The target is an HMA (heavy-metal-associated) domain-containing protein from Coriobacteriales, and the sequence used may be just one domain of it. The site covers an acidic stretch of β-sheet, the helix beside it and nearby loops.

Target sequence: MKYIIKTEGLMCGHCDASVETELLKVAGVTDADADHETQTVEVETSEAVDTNLLAQAVHAAGEKFHALSVTEA

Starting antibody Fv: VH: QVQLVQSGAEVKKPGASVKVSCKASGYTFTDYYIHWVRQAPGQGLEWMGRIEPKDGDTKYAPRLQDRVTMTRDTSTSTVYMELSSLRSEDTAVYYCARSRRDKAMLYWGQGTTVTVSS VL: DVVMTQSPLSLPVTLGQPASISCKSSQSLDDSDNYNRLHWFQQRPGQSPRRLIYKTPVRSSGVPDRFSGSGSGTDFTLKISRVEAEDVGVYYCMQDLQGPDTFGQGTRLEIK

Folding the sequences together gives this model.
């Protein structure tokens, strides 16, 4: 399955890597691609995942990071 | 689940060509790059090139650019790698692998053995 | 081409002991602000390569936390804190900042 997260507060490649690190800890997440230039995170999963857990992972990656929406693509 | 399934082993003579297929499943085929990487017996990995299936855009390793062609068929979610003017040093296992634009290859095919013998 | 140099090329290790593999690039692999375009792959005997670490130090899904990547610029290290039998294989670093993509020569890890 694929999810799209709209974010704010990601400023550089280090931010992207921090967000990906936290998302990859979520059960069922197989890949994550954060892009600070578009404020978009693409998440690939092996099964349906609770979108609140995806949003929480973004917030956990940094105090200034926010998930504005999480939608199934 | 993401899978890349490659065509079967090939035996070729020097000067011939080989075309290896890589069929993708479990994801949106046009969203990701497909790379080809080969490995000669007892040797390391050599990147050959990649194709962007969305528009067929390719980039090849300079050492191989005169002999390698990568194509795709979006209707069958399949990428092809053709290597021409084969030499014995082209004997290798050929892998296809998927990546996002700025990430390394996560999913790999099972490999296709190509043997070139005189 | 960016030359990737691994050391050692052969690494015999005792089960349960740490292992460390160096990868040096001929050019800096820092992408704009803080990316490291240095990646690590494992190839077990008879298998396809498996991505362990990408954009050092990010660990791929399903990779045990005994594997870690570190470094920046031109000097990178893959560490295994406690080597297990299934870790036998060849380890490759790879860069994708400058075309063409290039791999290190590989480091063969064996249990002694």
């Amino acid at each position: 399955m694929k999810y799209i997260i709209k974010t704010e507060g990601l400023m550089c490649g280090h931010c992207d890597a921090s967000v990906e690190t936290e998302l990859l800890k979520v059960a069922g997440v197989t890949d994550a691609d954060a892009d600070h230039e578009t404020q978009t995170v693409e998440v690939e999963t092996s099964e349906a995942v609770d979108t609140n857990l995806l949003a929480q992972a973004v917030h956990a990656a940094g105090e200034k990071f926010h998930a504005l929406s999480v939608t199934e693509a | 689940q993401v899978q890349l399934v490659q065509s079967g082993a090939e035996v070729k003579k020097p000067g011939a060509s080989v075309k290896v297929s890589c069929k993708a499943s479990g994801y949106t085929f046009t969203d990701y790059y497909i790379h080809w990487v080969r490995q000669a017996p007892g040797q390391g990995l050599e990147w050959m090139g990649r194709i962007e299936p969305k528009d067929g855009d390719t980039k090849y390793a300079p050492r191989l650019q005169d002999r390698v062609t990568m194509t795709r068929d979006t209707s069958t979610s399949t990428v092809y790698m053709e290597l021409s003017s084969l030499r014995s040093e082209d004997t290798a296992v050929y892998y296809c692998a998927r990546s996002r634009r700025d990430k390394a290859m996560l999913y790999w095919g099972q490999g296709t053995t190509v043997t070139v013998s005189s | 081409d960016v030359v990737m140099t691994q050391s050692p090329l052969s690494l015999p290790v005792t089960l349960g002991q740490p292992a460390s593999i160096s990868c040096k690039s001929s050019q800096s692999l820092d992408d704009s602000d803080n990316y490291n375009r240095l990646h690590w792959f494992q190839q077990r005997p008879g298998q396809s390569p498996r991505r362990l670490i990408y954009k050092t130090p990010v660990r791929s899904s399903g990779v045990p936390d005994r594997f870690s990547g570190s470094g920046s610029g031109t000097d990178f290290t893959l560490k295994i804190s406690r080597v297990e039998a299934e870790d036998v294989g060849v380890y490759y670093c790879m860069q994708d900042l400058q075309g063409p993509d290039t791999f290190g020569q590989g480091t063969r890890l064996e249990i002694k």

Every structure and binding effect here was computed, and none was measured. Binder residues carry H: or L: for the heavy or light chain, and unprefixed residues are the target's. Numbering runs sequentially along each chain and follows no antibody scheme.

## Mutant 1: H:Y107R

The H:Y107R variant, set against the starting design, was a weaker predicted binder. H:Tyr107, in CDR-H3, only grazed target Thr30 and Glu44. An arginine near a glutamate sounds attractive, but the mutant could not be placed reliably on the target, so its contacts offered no explanation.

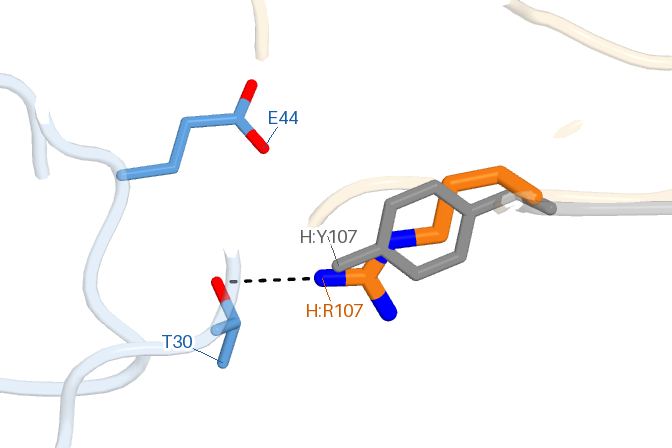
H:Y107R beside target Thr30 and Glu44, with the old side chain in gray, the new one in orange and the target's residues in blue. The close-ups each come from a single predicted structure, whose polar contacts are dashed; some don't hold up in repeat predictions, and the text doesn't count them.

## Mutant 2: L:S61D

The predicted interaction suffered with L:S61D. In CDR-L2, L:Ser61 had hydrogen-bonded to the backbone of target Val29 and rested against Thr30. The mutant gave no trustworthy structure, but an extra negative charge may have been unwelcome on such an acidic surface.

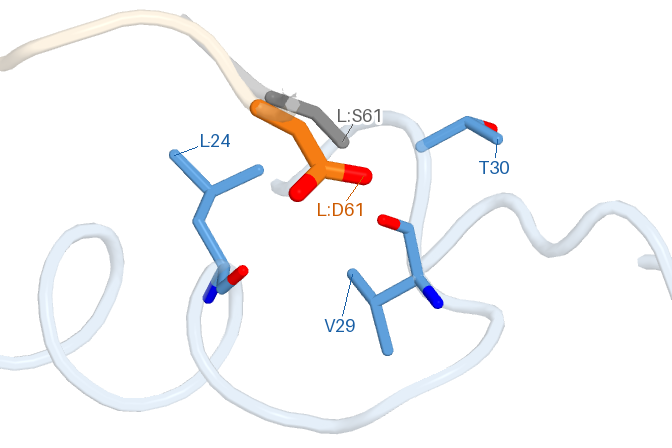
L:S61D overlaid on the earlier design's pose, with target Leu24, Val29 and Thr30.

## Mutant 3: L:Y54F

L:Y54F left predicted affinity about level, so the starting design stayed. The framework residue L:Tyr54 lay against target Leu24 and hydrogen-bonded to Glu20. Phenylalanine kept the Leu24 contact without the hydrogen bond, suggesting that the hydroxyl added little in this background.

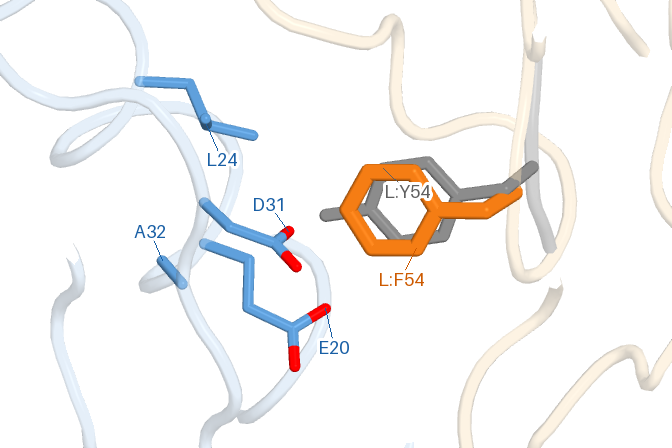
L:Y54F with target Glu20, Leu24, Asp31 and Ala32.

## Mutant 4: H:D31K

The H:D31K variant was predicted to bind more weakly than the starting design. H:Asp31, in CDR-H1, had formed a salt bridge with target Lys2. The mutant's placement was uncertain, but reversing the charge presumably turned that attraction into repulsion.

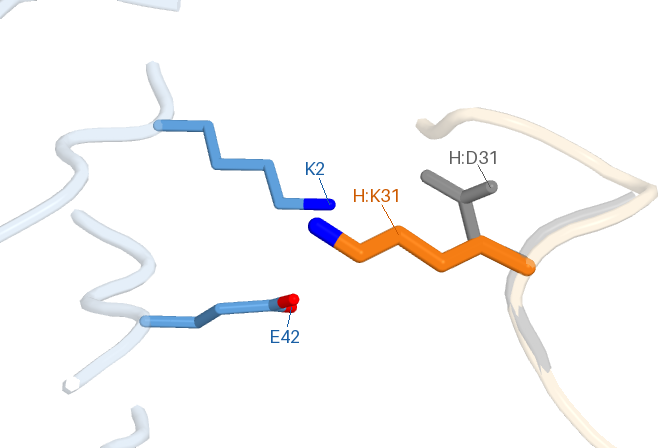
H:D31K overlaid on the earlier design's pose, with target Lys2 and Glu42.

## Mutant 5: H:K103I

The modelled interaction benefited from H:K103I, which became the best design so far. H:Lys103, in CDR-H3, had formed a salt bridge with target Glu20 and leaned on Asp33, whereas isoleucine only brushed Asp33.

Elsewhere, H:Arg100 gained a salt bridge to Glu44, and L:Lys55 a hydrogen bond to the Ala34 backbone. L:Tyr35 lost its hold on Asp16, and L:Tyr54 its hydrogen bond to Glu20. Since isoleucine itself touched so little, the gain may have come from removing the long lysine and letting the interface resettle.

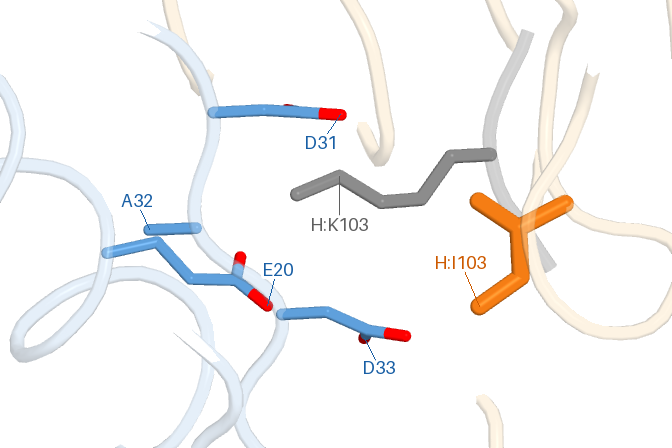
H:K103I with target Glu20, Asp31, Ala32 and Asp33.

## Mutant 6: H:Y107R

On top of H:K103I, H:Y107R brought a large loss of predicted affinity. The tyrosine still made only glancing contact with target Thr30 and Glu44, and the arginine mutant again had no dependable binding mode. Such light contacts did not account for so large a drop.

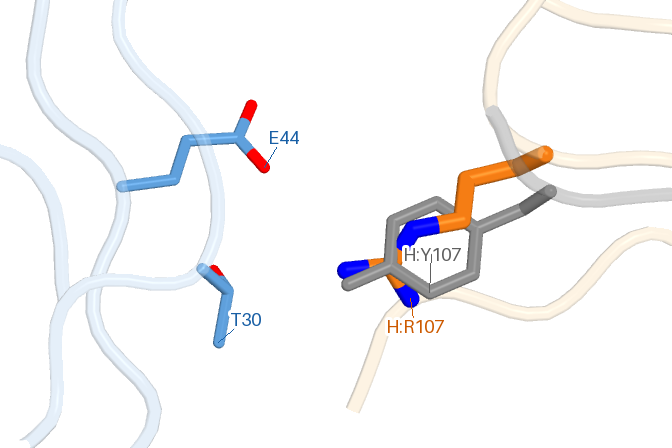
H:Y107R with target Thr30 and Glu44.

## Mutant 7: H:R100Y

The H:R100Y variant, compared with the best design so far, was a far weaker predicted binder. H:Arg100, in CDR-H3, had lain across target Asp31 and Asp33 and formed salt bridges with Asp31 and Glu44. No reliable complex emerged with tyrosine, whose broad, rigid ring may have fitted poorly where a flexible chain had followed the sheet.

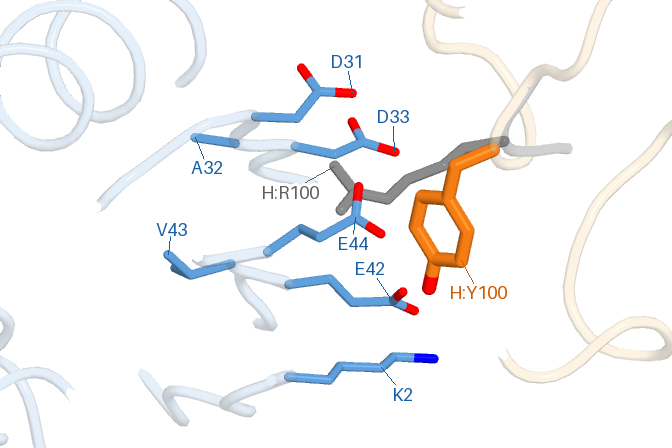
H:R100Y overlaid on the earlier design's pose, with target residues including Asp31, Asp33, Glu42 and Glu44.

## Mutant 8: L:V58L

The computed interaction suffered badly with L:V58L. L:Val58, in CDR-L2, sat against Ala17 and Glu20 on the target helix. Leucine is only one carbon larger but branches farther out, so it may have crowded the helix. That remained a guess, as the mutant could not be positioned with confidence.

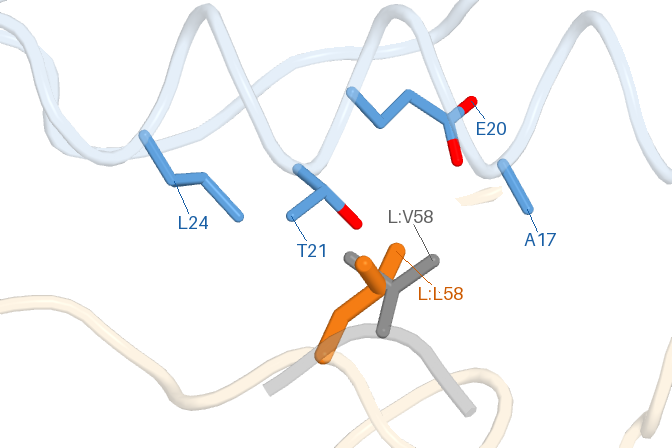
L:V58L with target Ala17, Glu20, Thr21 and Leu24.

## Mutant 9: L:S61L

L:S61L caused a steep fall in predicted affinity. The serine had been resting on target Thr30, and the leucine mutant gave no credible complex. With both aspartate and leucine faring worse, the simplest inference was that this position had room only for something small.

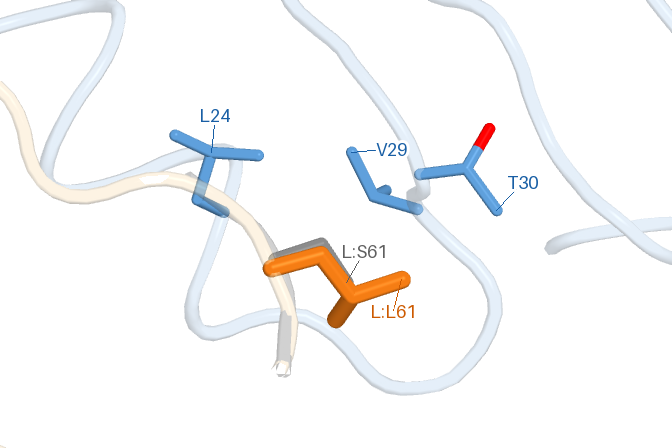
L:S61L with target Leu24, Val29 and Thr30.

## Mutant 10: H:R100M

The H:R100M variant was a stronger predicted binder than the best design so far, and the replacement was carried forward alongside H:K103I. Methionine gave up the arginine's salt bridges to target Asp31 and Glu44 but nestled against Asp31, Asp33, Glu42 and Glu44. H:Tyr32 now touched and hydrogen-bonded to Glu44, and H:Arg101 bonded to the Asp33 backbone, although H:Asp31 lost its salt bridge to Lys2.

Acidic side chains have nonpolar stems that a slim, flexible residue can lie on. Methionine and tyrosine both removed the charge, so their opposite outcomes probably reflected shape.

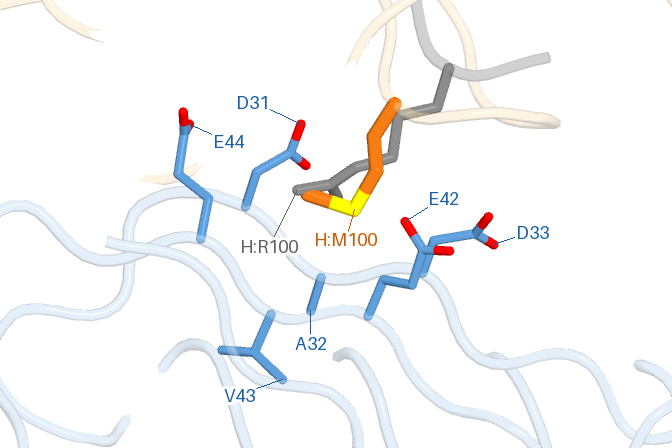
H:R100M with target Asp31 to Asp33 and Glu42 to Glu44.

## Mutant 11: L:Y54F

In the H:R100M/K103I background, the predicted interaction suffered with L:Y54F. The tyrosine hydroxyl was by then hydrogen-bonded to the backbone of target Ala32. Phenylalanine touched Glu20 and Leu24, and H:Met100 gained contact with Ala32, but the hydrogen bond was gone. The hydroxyl apparently mattered more with this backbone partner than it had with Glu20.

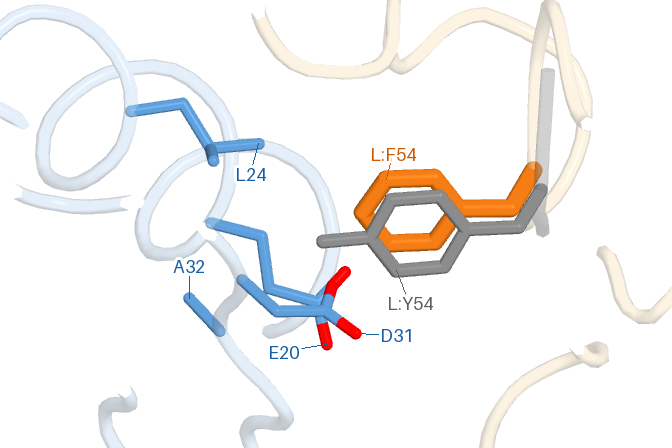
L:Y54F beside target Glu20, Leu24, Asp31 and Ala32.

## Mutant 12: H:Y32L

H:Y32L produced a large drop in predicted affinity. H:Tyr32, in CDR-H1, had pressed against target Glu44 and hydrogen-bonded to it, while leucine, shorter and without a hydroxyl, hardly reached it. H:Met100 also lost its contact with Asp33, and H:Arg101 its bond to that residue's backbone, so the tyrosine may have helped seat CDR-H3 as well.

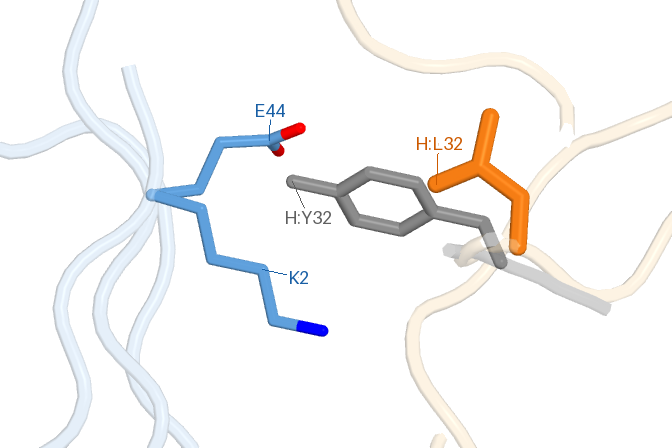
H:Y32L with target Lys2 and Glu44.

## Mutant 13: H:R101Y

The H:R101Y variant was predicted to bind far more weakly than the best design so far. H:Arg101, in CDR-H3, had lain against target Asp33 and Glu42 and formed salt bridges with them. It also hydrogen-bonded to the Thr40 side chain and the backbones of Asp33 and Thr40. Tyrosine merely skimmed Asp33, and most likely could not replace arginine's charge and hydrogen-bond donors.

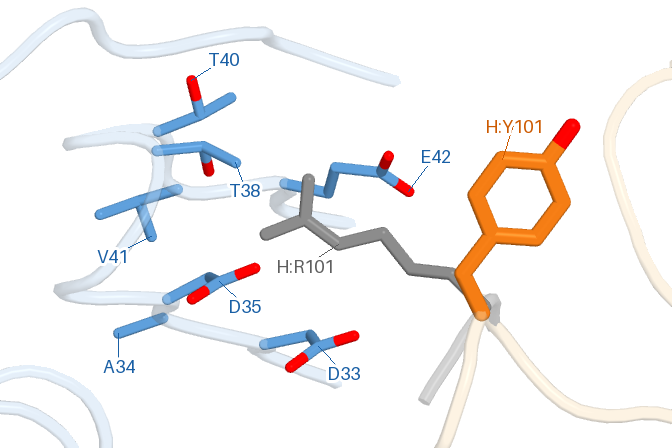
H:R101Y with target residues including Asp33, Asp35, Thr40 and Glu42.

## Mutant 14: L:D31R

The modelled interaction was essentially unaffected by L:D31R, and the replacement was not kept. L:Asp31, in CDR-L1, had sat near the like charge of target Glu37, and arginine turned that into a salt bridge. H:Met100 added contacts with Ala32 and Val43, and H:Arg101 paired with Asp35. These contacts did not explain the tie, though a salt bridge to a loop may be worth little if water competes for it.

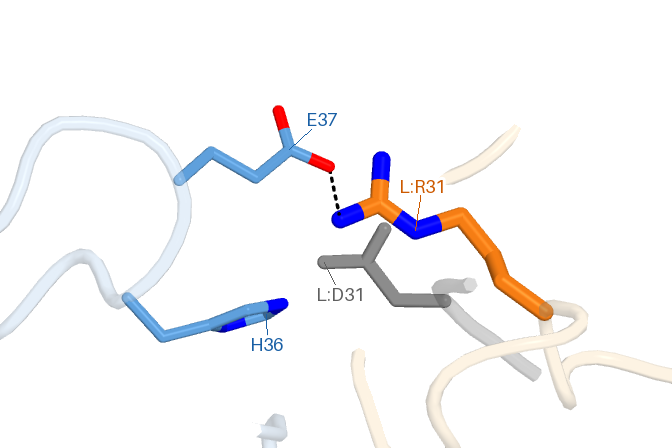
L:D31R with target His36 and Glu37.

## Mutant 15: H:I103N

H:I103N gave a gain in predicted affinity and joined H:R100M in the best design so far. Isoleucine had simply rested on target Asp33. Asparagine kept that contact and hydrogen-bonded to Asp31 and the Ala32 backbone.

H:Asp31 regained its salt bridge to Lys2, and H:Met100 reached Ala32 and Val43. In exchange, H:Tyr32 lost its packing against Glu44, and H:Arg101 lost its salt bridge to Asp33 and its bond to that residue's backbone. A short, neutral amide seemed to suit this polar strand better than either lysine or isoleucine.

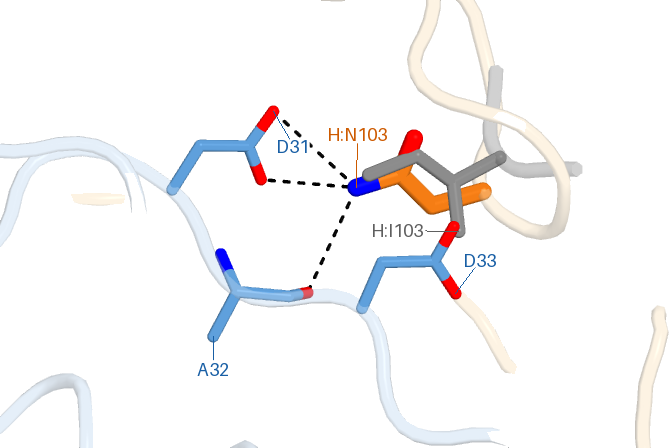
H:I103N with target Asp31, Ala32 and Asp33.

## Mutant 16: H:Y107R

The H:Y107R variant, set against the best design so far, was a roughly equivalent predicted binder and was not adopted. Where tyrosine had grazed target Thr30 and Glu44, arginine formed a salt bridge with Glu44. However, H:Asp31 parted from Lys2, and the H:Arg101 backbone lost its hydrogen bond to Asp33, perhaps cancelling the gain. The cost of this replacement evidently depended on the surrounding design.

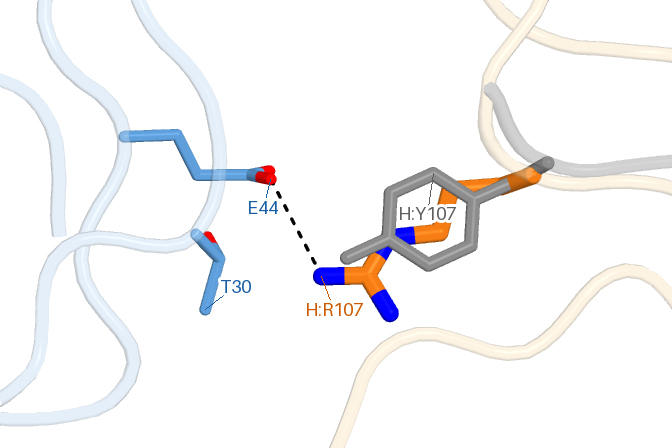
H:Y107R next to target Thr30 and Glu44.

## The overall best design

The best design was H:R100M/K103N, with position 103 reached by way of isoleucine and the light chain unchanged. Its predicted binding ranked far above that of the start, and its interface was modelled with confidence.

Final sequence: VH: QVQLVQSGAEVKKPGASVKVSCKASGYTFTDYYIHWVRQAPGQGLEWMGRIEPKDGDTKYAPRLQDRVTMTRDTSTSTVYMELSSLRSEDTAVYYCARSMRDNAMLYWGQGTTVTVSS VL: DVVMTQSPLSLPVTLGQPASISCKSSQSLDDSDNYNRLHWFQQRPGQSPRRLIYKTPVRSSGVPDRFSGSGSGTDFTLKISRVEAEDVGVYYCMQDLQGPDTFGQGTRLEIK

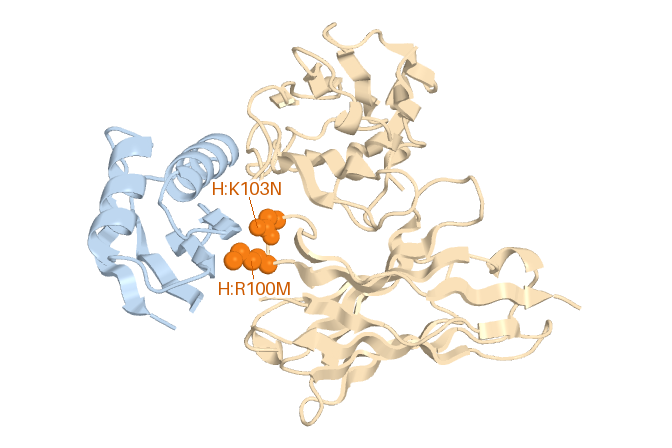
The whole final complex, with the target in pale blue, the binder in pale orange and the side chains of H:R100M/K103N as orange spheres.

The predictions favored a CDR-H3 fitted closely to the target's acidic strands. That meant a flexible, nonpolar methionine at H:100, an arginine at H:101 to engage the carboxylates, and a small hydrogen-bonding amide at H:103. They also favored tyrosines at H:32 and L:54, bonding to Glu44 and the Ala32 backbone respectively, an acid at H:31 facing Lys2, and compact side chains at L:58 and L:61. H:Arg98, L:Arg51 and L:Lys55 supplied further salt bridges, though no mutant tested them.

The changes to avoid, by these predictions, were a tyrosine ring at H:100 or H:101, extra bulk at L:58 or L:61, a positive charge at H:31, and loss of either hydrogen-bonding tyrosine. Adding positive charge simply because the target is acidic did not help: new salt bridges from L:31 and H:107 at best broke even, while well-fitting neutral residues outranked the basic ones at H:100 and H:103.